Mutations in a nanobody designed against a bacterial NYN domain-containing protein

Target sequence: MKRLNVYIDGFNLYFGMVNSGLSSCKWLDVQSLAMNIKSDSHILNETKYFTSRISNNPDKQKRQNIYLEALQTTSISIMYGQFRNQPMKCTQCSYFWYDSKEKMTDVNIATSMMTDAFTDNFDVAFLISGDSDLVPPVAAIRSLFPQKEIWVVLPPGRESNALKKVASGSFVLGKKKLQQSQLPNEVTSKYGMVLKKPPSWC

Starting nanobody sequence: QVQLVESGGGLVQPGGRLRLSCAASGFIFSRAVMQWYRQSPGTERELVAAIGSTGKITDYGDSVKGRFTISRDNAKTTVYLEMNSLKPEDTATYYCSADRRSKNYWGRGTQVTVSS

The predicted pose of the binder on its target:
Amino acid sequence: MKRLNVYIDGFNLYFGMVNSGLSSCKWLDVQSLAMNIKSDSHILNETKYFTSRISNNPDKQKRQNIYLEALQTTSISIMYGQFRNQPMKCTQCSYFWYDSKEKMTDVNIATSMMTDAFTDNFDVAFLISGDSDLVPPVAAIRSLFPQKEIWVVLPPGRESNALKKVASGSFVLGKKKLQQSQLPNEVTSKYGMVLKKPPSWC
Amino acid sequence: QVQLVESGGGLVQPGGRLRLSCAASGFIFSRAVMQWYRQSPGTERELVAAIGSTGKITDYGDSVKGRFTISRDNAKTTVYLEMNSLKPEDTATYYCSADRRSKNYWGRGTQVTVSS
Repeated sequence: MKRLNVYIDGFNLYFGMVNSGLSSCKWLDVQSLAMNIKSDSHILNETKYFTSRISNNPDKQKRQNIYLEALQTTSISIMYGQFRNQPMKCTQCSYFWYDSKEKMTDVNIATSMMTDAFTDNFDVAFLISGDSDLVPPVAAIRSLFPQKEIWVVLPPGRESNALKKVASGSFVLGKKKLQQSQLPNEVTSKYGMVLKKPPSWC
Repeated sequence: QVQLVESGGGLVQPGGRLRLSCAASGFIFSRAVMQWYRQSPGTERELVAAIGSTGKITDYGDSVKGRFTISRDNAKTTVYLEMNSLKPEDTATYYCSADRRSKNYWGRGTQVTVSS
């Protein structure tokens, strides 16, 4: 059987569900999802979830913190990006401000996949993302390690023809798989606290 | 030369416990996914448990979830199966298996018998 690593672009998957009418699936157990989408010829080795912390919206931050804490009760690895302040300017006045922008998620995905390929940590990789900015690392791994497979798993509504062209194969992540891969409504944290699915995520 | 050597099998009463060990050599253990399979006479081998190369990701067959625990020690190149609340249905030959670079390796197996 082939060793499978799963690399998940957290926000790309999240917005894929939201923009495709699947907001009820946001309480997603990504470890269960990885188990549910692999083939019988695969043995799951690692699941890596790439995201960044929300810092400029207290309500969204609270919901994200609950979700990330629930995910920490599973066996996945959570990889965080960094925020950078981005200067913004009013086009009609001289007003100037800073806005926090998430950066480095694509770099972290690319670096993690390249590192794992060079150190021979997988035979097959699933990239769950429709972000065409990830074409270069997929193409590079396929060129450098032609015996390794990279499969692109496209979130709902997140199609990328560019990714499909450089990948070993692709498929669209279905509604049924998302519905089958939900966390329990209540999850006991590593610290003994009860985490509840946010009411707005129902 | 790849070697997988299972140990810790035996006869145990229903409700009992056993710990299986699999000592591995002849490959880069820290790059392999390790597995336990079992087979009863006249049946196909079935997956009991699997563990990823770092020990973080585990998977279990439905009939053993909550009763069996797979673990690994990469420094000792050994994989373990802790078996609790054993049932007569768990009677089988248990095999250690390793997957690396699309190659699959098997041990010779160890017998587990659950009977009064």

The site on the target comprised the N-terminal residues Met1 to Arg3, helical Gln31 and Met35, the stretches Ile43 to Thr47 and Ser75 to Ser77, and a polar patch of Thr119, Asp120, Asn121 and Asp123. Residues were numbered sequentially along each chain, without an antibody numbering scheme. All structures and effects on binding came from computational prediction, not from experiment. Each round modified the baseline, the best design up to that point, and was compared with it.

In the first round, tyrosine in place of the binder's Arg31, in CDR1, left a weaker predicted binder. Arginine had hydrogen-bonded to target Asn121 and the backbone of Thr119. Tyrosine kept the main-chain bond to target Arg3 but otherwise only rested against Thr119, suggesting that a rigid ring suited this polar patch poorly.

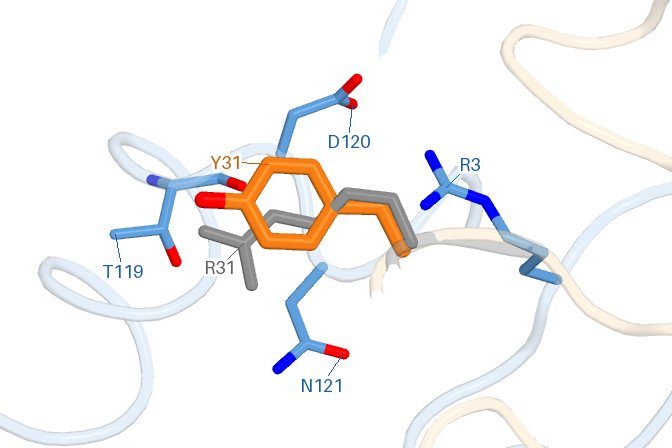
Tyrosine in place of Arg31 near target Arg3, Thr119, Asp120 and Asn121, with the old side chain gray, the new one orange and target residues blue. The close-ups each come from a single predicted structure, whose polar contacts are dashed; the text counts only contacts that most of the models share.

The binder was next altered by asparagine in place of Arg31, and its predicted grip was tightened. Asparagine kept the main-chain bond to target Arg3, lay against Asn121 and hydrogen-bonded to the backbone of Asp120, while binder Thr54 gained contact with target Glu46. A short amide may have fitted the patch better, without bringing positive charge near Arg3. Asn31 entered the baseline.

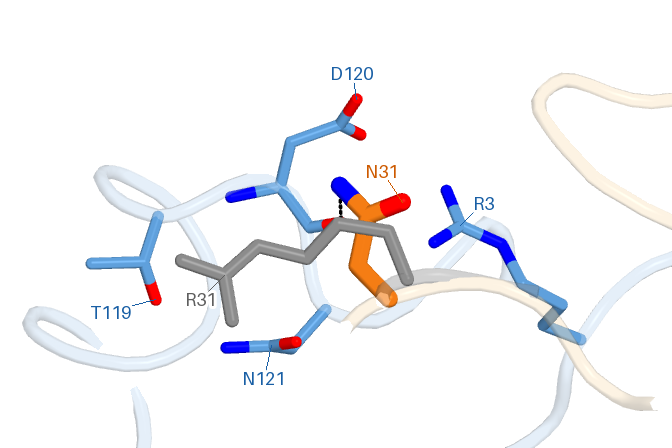
Asparagine in place of Arg31, with target Arg3, Thr119, Asp120 and Asn121.

Aspartate in place of the binder's Gly52, in CDR2, was a probable severe impairment. Glycine had only grazed target Leu44 and Asn45, and the mutant could not be placed reliably on the target. There may have been no room for a side chain.

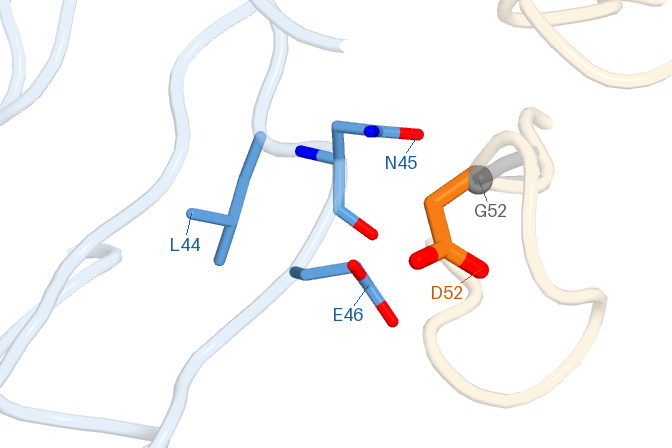
Aspartate in place of Gly52, laid onto the baseline pose beside target Leu44, Asn45 and Glu46.

For predicted binding, arginine in place of Gly52 was strongly detrimental. Again no trustworthy complex emerged. Since opposite charges fared alike, crowding against the target strand or a disturbed loop shape seemed likelier than an electrostatic cause.

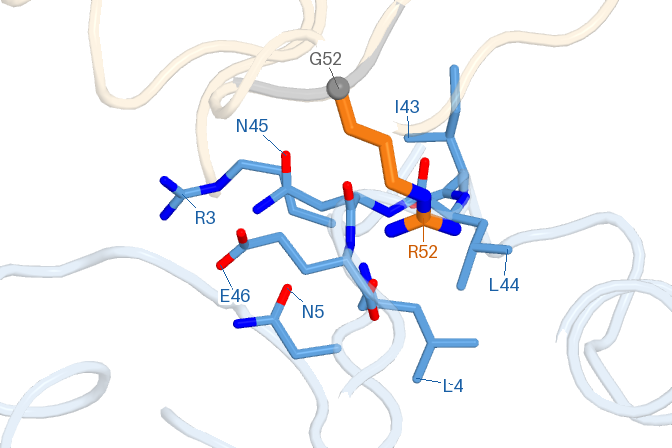
Arginine in place of Gly52, laid onto the baseline pose near target Arg3 to Asn5 and Ile43 to Glu46.

In this binder, isoleucine in place of Val33 (CDR1) together with tyrosine in place of Arg100 (CDR3) did not appreciably alter predicted binding. Isoleucine met the same target residues as valine: Arg3, Ile43 and Asn45. Tyrosine gave up a salt bridge to target Asp120 and only brushed that residue and Arg3. Binder Asn31 gained a bond to the target's Thr119 backbone, while Thr54 lost its contact. Offsetting effects could not be excluded, and neither mutation was kept.

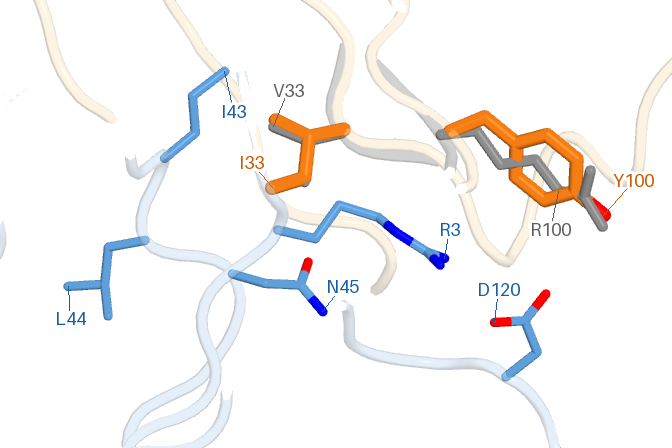
Isoleucine in place of Val33 and tyrosine in place of Arg100, with target Arg3, Ile43, Asn45 and Asp120.

The predicted outcome for valine in place of Gly52 with asparagine in place of Ser102 (CDR3) was a large loss. Serine had lain at the margin of target Met1, Lys2 and Asp123, and the mutant had no dependable binding geometry. The earlier rounds cast suspicion on position 52, although the two mutations were not separated.

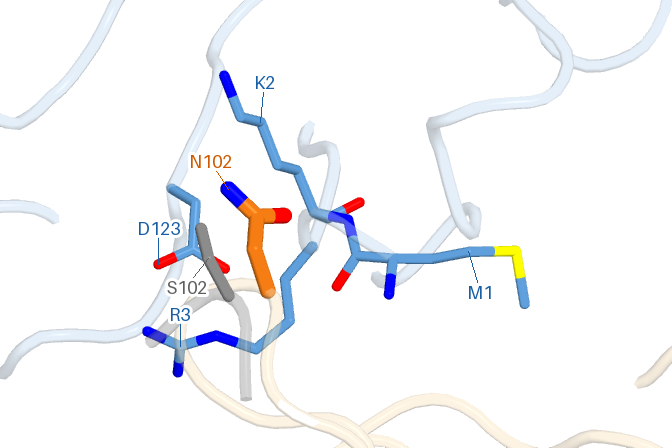
Asparagine in place of Ser102, laid onto the baseline pose near target Met1, Lys2, Arg3 and Asp123.

Tyrosine in place of Ile57 (CDR2), combined with threonine in place of Ser102, left a much weaker predicted binder. Isoleucine had nestled against target Leu44, Glu46, Thr47 and Ser75, where a ring might have been too bulky. With the mutant's placement uncertain, however, neither mutation could be singled out.

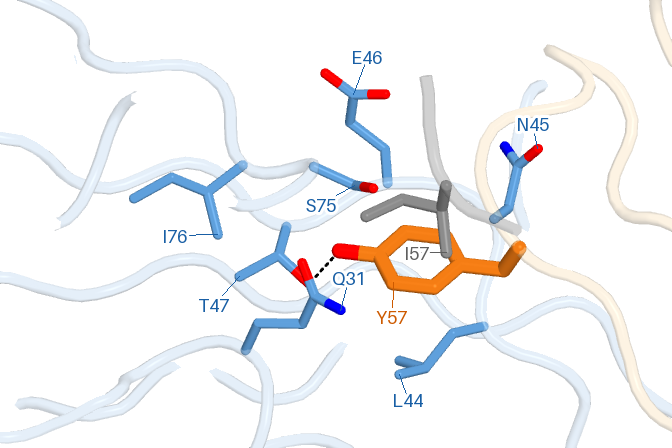
Tyrosine in place of Ile57, with target Gln31, Leu44 to Thr47, Ser75 and Ile76.

The binder was then altered by leucine in place of Arg101, in CDR3, which loosened its predicted grip. A salt bridge to target Asp120 gave way to a main-chain bond to Asp123. Small gains elsewhere, including binder Ala50 against target Ile43, did not compensate. A hydrophobic side chain was perhaps a poor neighbor for these acidic residues.

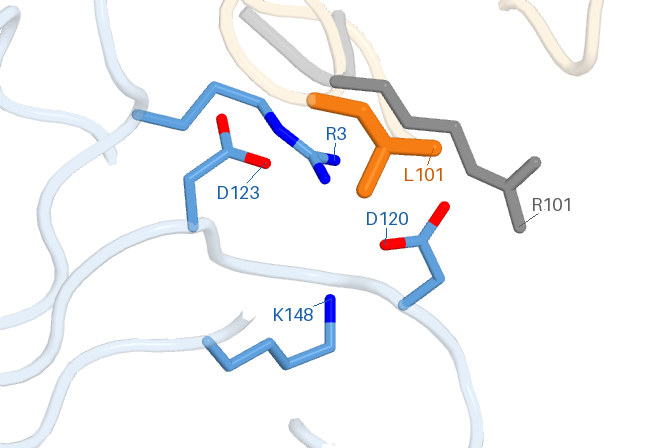
Leucine in place of Arg101, with target Arg3, Asp120, Asp123 and Lys148.

Valine in place of Ile57 with leucine in place of Arg100 was a probable improvement. Valine stayed against target Leu44 and Glu46, exchanging Thr47 and Ser75 for Asn45. Leucine lost the Asp120 salt bridge and scarcely reached target Arg3. Binder Asn31 bonded to the target's Thr119 backbone, and binder Asp99 met target Ile43. A closer fit or less positive charge near Arg3 might have helped, but credit could not be divided. Both mutations were carried forward.

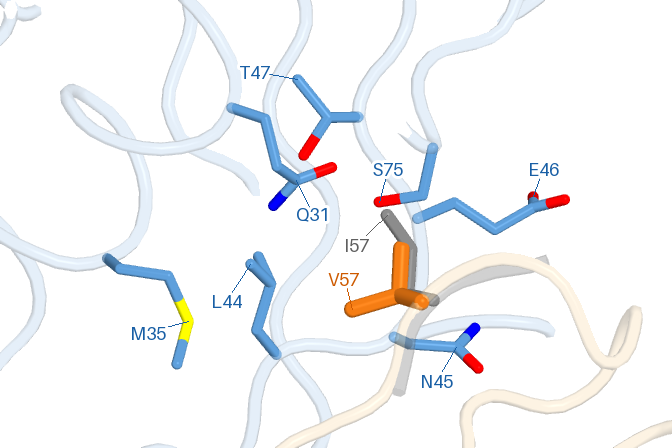
Valine in place of Ile57, with target Gln31, Met35, Leu44 to Thr47 and Ser75.

For predicted binding, serine in place of the binder's Lys56, in CDR2, was highly detrimental. Lysine had lain along target Ser75 and hydrogen-bonded to Ser77 and the backbone of Ile76. Serine bonded instead to Glu46 and, through its main chain, to Ser75. It was presumably too short to reach lysine's partners.

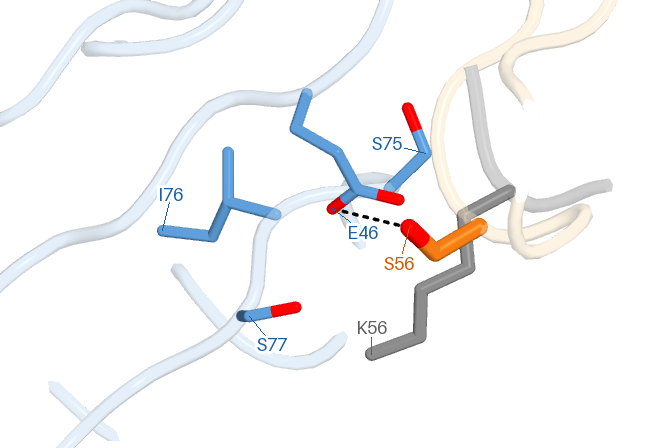
Serine in place of Lys56, with target Glu46, Ser75, Ile76 and Ser77.

Leucine in place of the binder's Asp99, in CDR3, boosted predicted binding. Aspartate had touched target Met1 and Ile43 and bonded to the Met1 backbone. Leucine gave up that bond but extended its contact to Lys2 and Arg3, probably covering their aliphatic portions along with the hydrophobic Met1 and Ile43. The gain came although binder Gln35 lost contact with Ile43 and Arg101 lost its salt bridge. Leu99 joined the baseline.

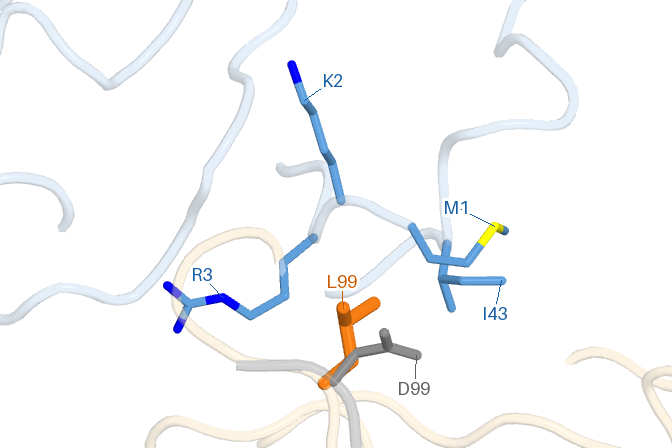
Leucine in place of Asp99, with target Met1, Lys2, Arg3 and Ile43.

Relative to this baseline, the predicted outcome for threonine in place of Ser53, in CDR2, was a wash. Threonine preserved the hydrogen bonds to target Asn45 and Asn121 and added some packing with Asn45, while binder Asn31 lost its bond to Thr119. The extra methyl group seemed merely tolerated, and serine stayed.

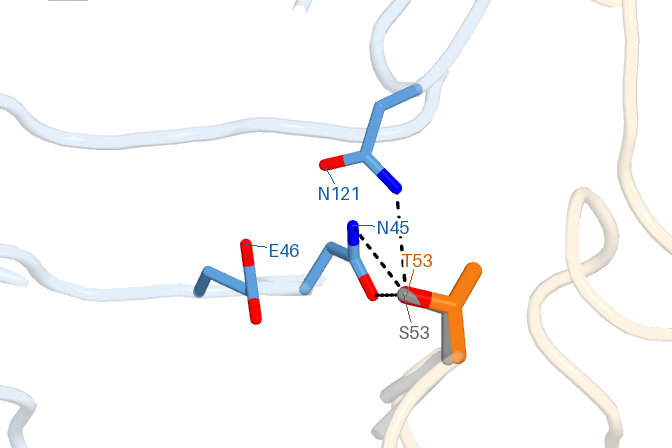
Threonine in place of Ser53, with target Asn45, Glu46 and Asn121.

Isoleucine in place of Lys56 left a far weaker predicted binder. It lay against target Ser75 and made a main-chain bond there, but the bonds to Ile76 and Ser77 vanished. Taken with serine, this suggested that the position needed both lysine's reach and its hydrogen-bonding tip.

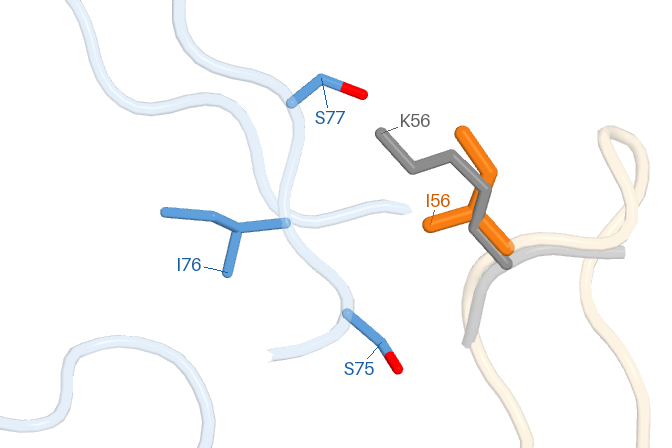
Isoleucine in place of Lys56, with target Ser75, Ile76 and Ser77.

When the binder was altered by glycine in place of Ser53, its predicted grip stayed about as it was. The main-chain bond to target Asn45 survived, whereas the side-chain bonds to Asn45 and Asn121 disappeared, as did the bond from binder Lys56 to target Ile76. The hydroxyl apparently contributed little, and the baseline was unchanged.

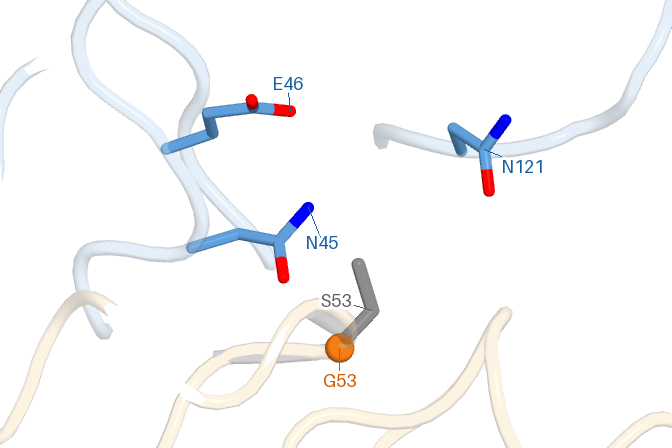
Glycine in place of Ser53, with target Asn45, Glu46 and Asn121.

Tryptophan in place of Leu99 was a probable major impairment. It touched target Met1 and Ile43 but no longer Lys2 or Arg3, and binder Ser102 lost its main-chain bond to target Asp123. A restored Arg101 salt bridge and a bond from binder Thr54 to target Glu46 did not make up the difference. The indole was likely too large to settle where leucine had.

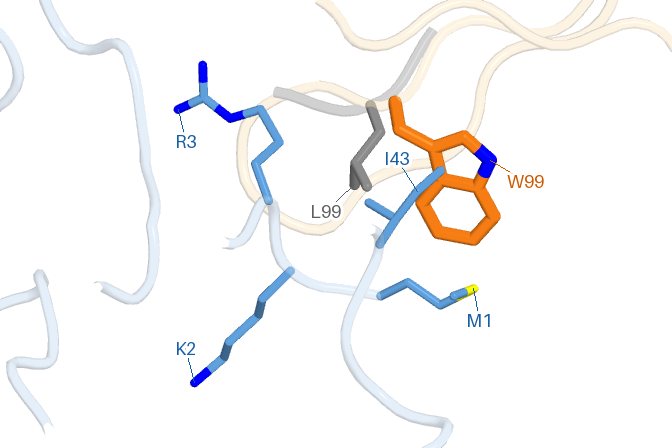
Tryptophan in place of Leu99, with target Met1, Lys2, Arg3 and Ile43.

The best design carried Asn31, Val57, Leu99 and Leu100. It was predicted to bind far better than the starting nanobody, through a confidently modelled interface.

Final sequence: QVQLVESGGGLVQPGGRLRLSCAASGFIFSNAVMQWYRQSPGTERELVAAIGSTGKVTDYGDSVKGRFTISRDNAKTTVYLEMNSLKPEDTATYYCSALLRSKNYWGRGTQVTVSS

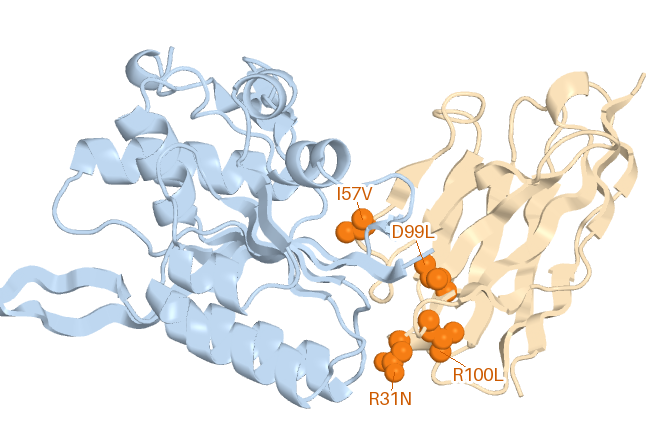
The final complex, with the target pale blue, the binder pale orange and side chains that differ from the start as orange spheres.

Overall, the predictions favored a medium-sized aliphatic side chain at binder position 99, against target Met1 to Arg3 and Ile43, over an acid or a bulky aromatic. They favored a short amide at 31 for the polar patch around Thr119, and the long, charged Lys56 for Ser75 to Ser77. Along target Ile43 to Asn45 they favored compact binder residues: glycine at 52, valine at 33, and valine at 57, the last tested only alongside Leu100. Position 53 accepted serine, threonine or glycine, each retaining the main-chain bond to Asn45. Arginine was preferred to leucine at 101, although the final design had no salt bridge to Asp120. The clearest things to avoid were a side chain at 52, shorter uncharged replacements for Lys56, and large rings at 31 or 99.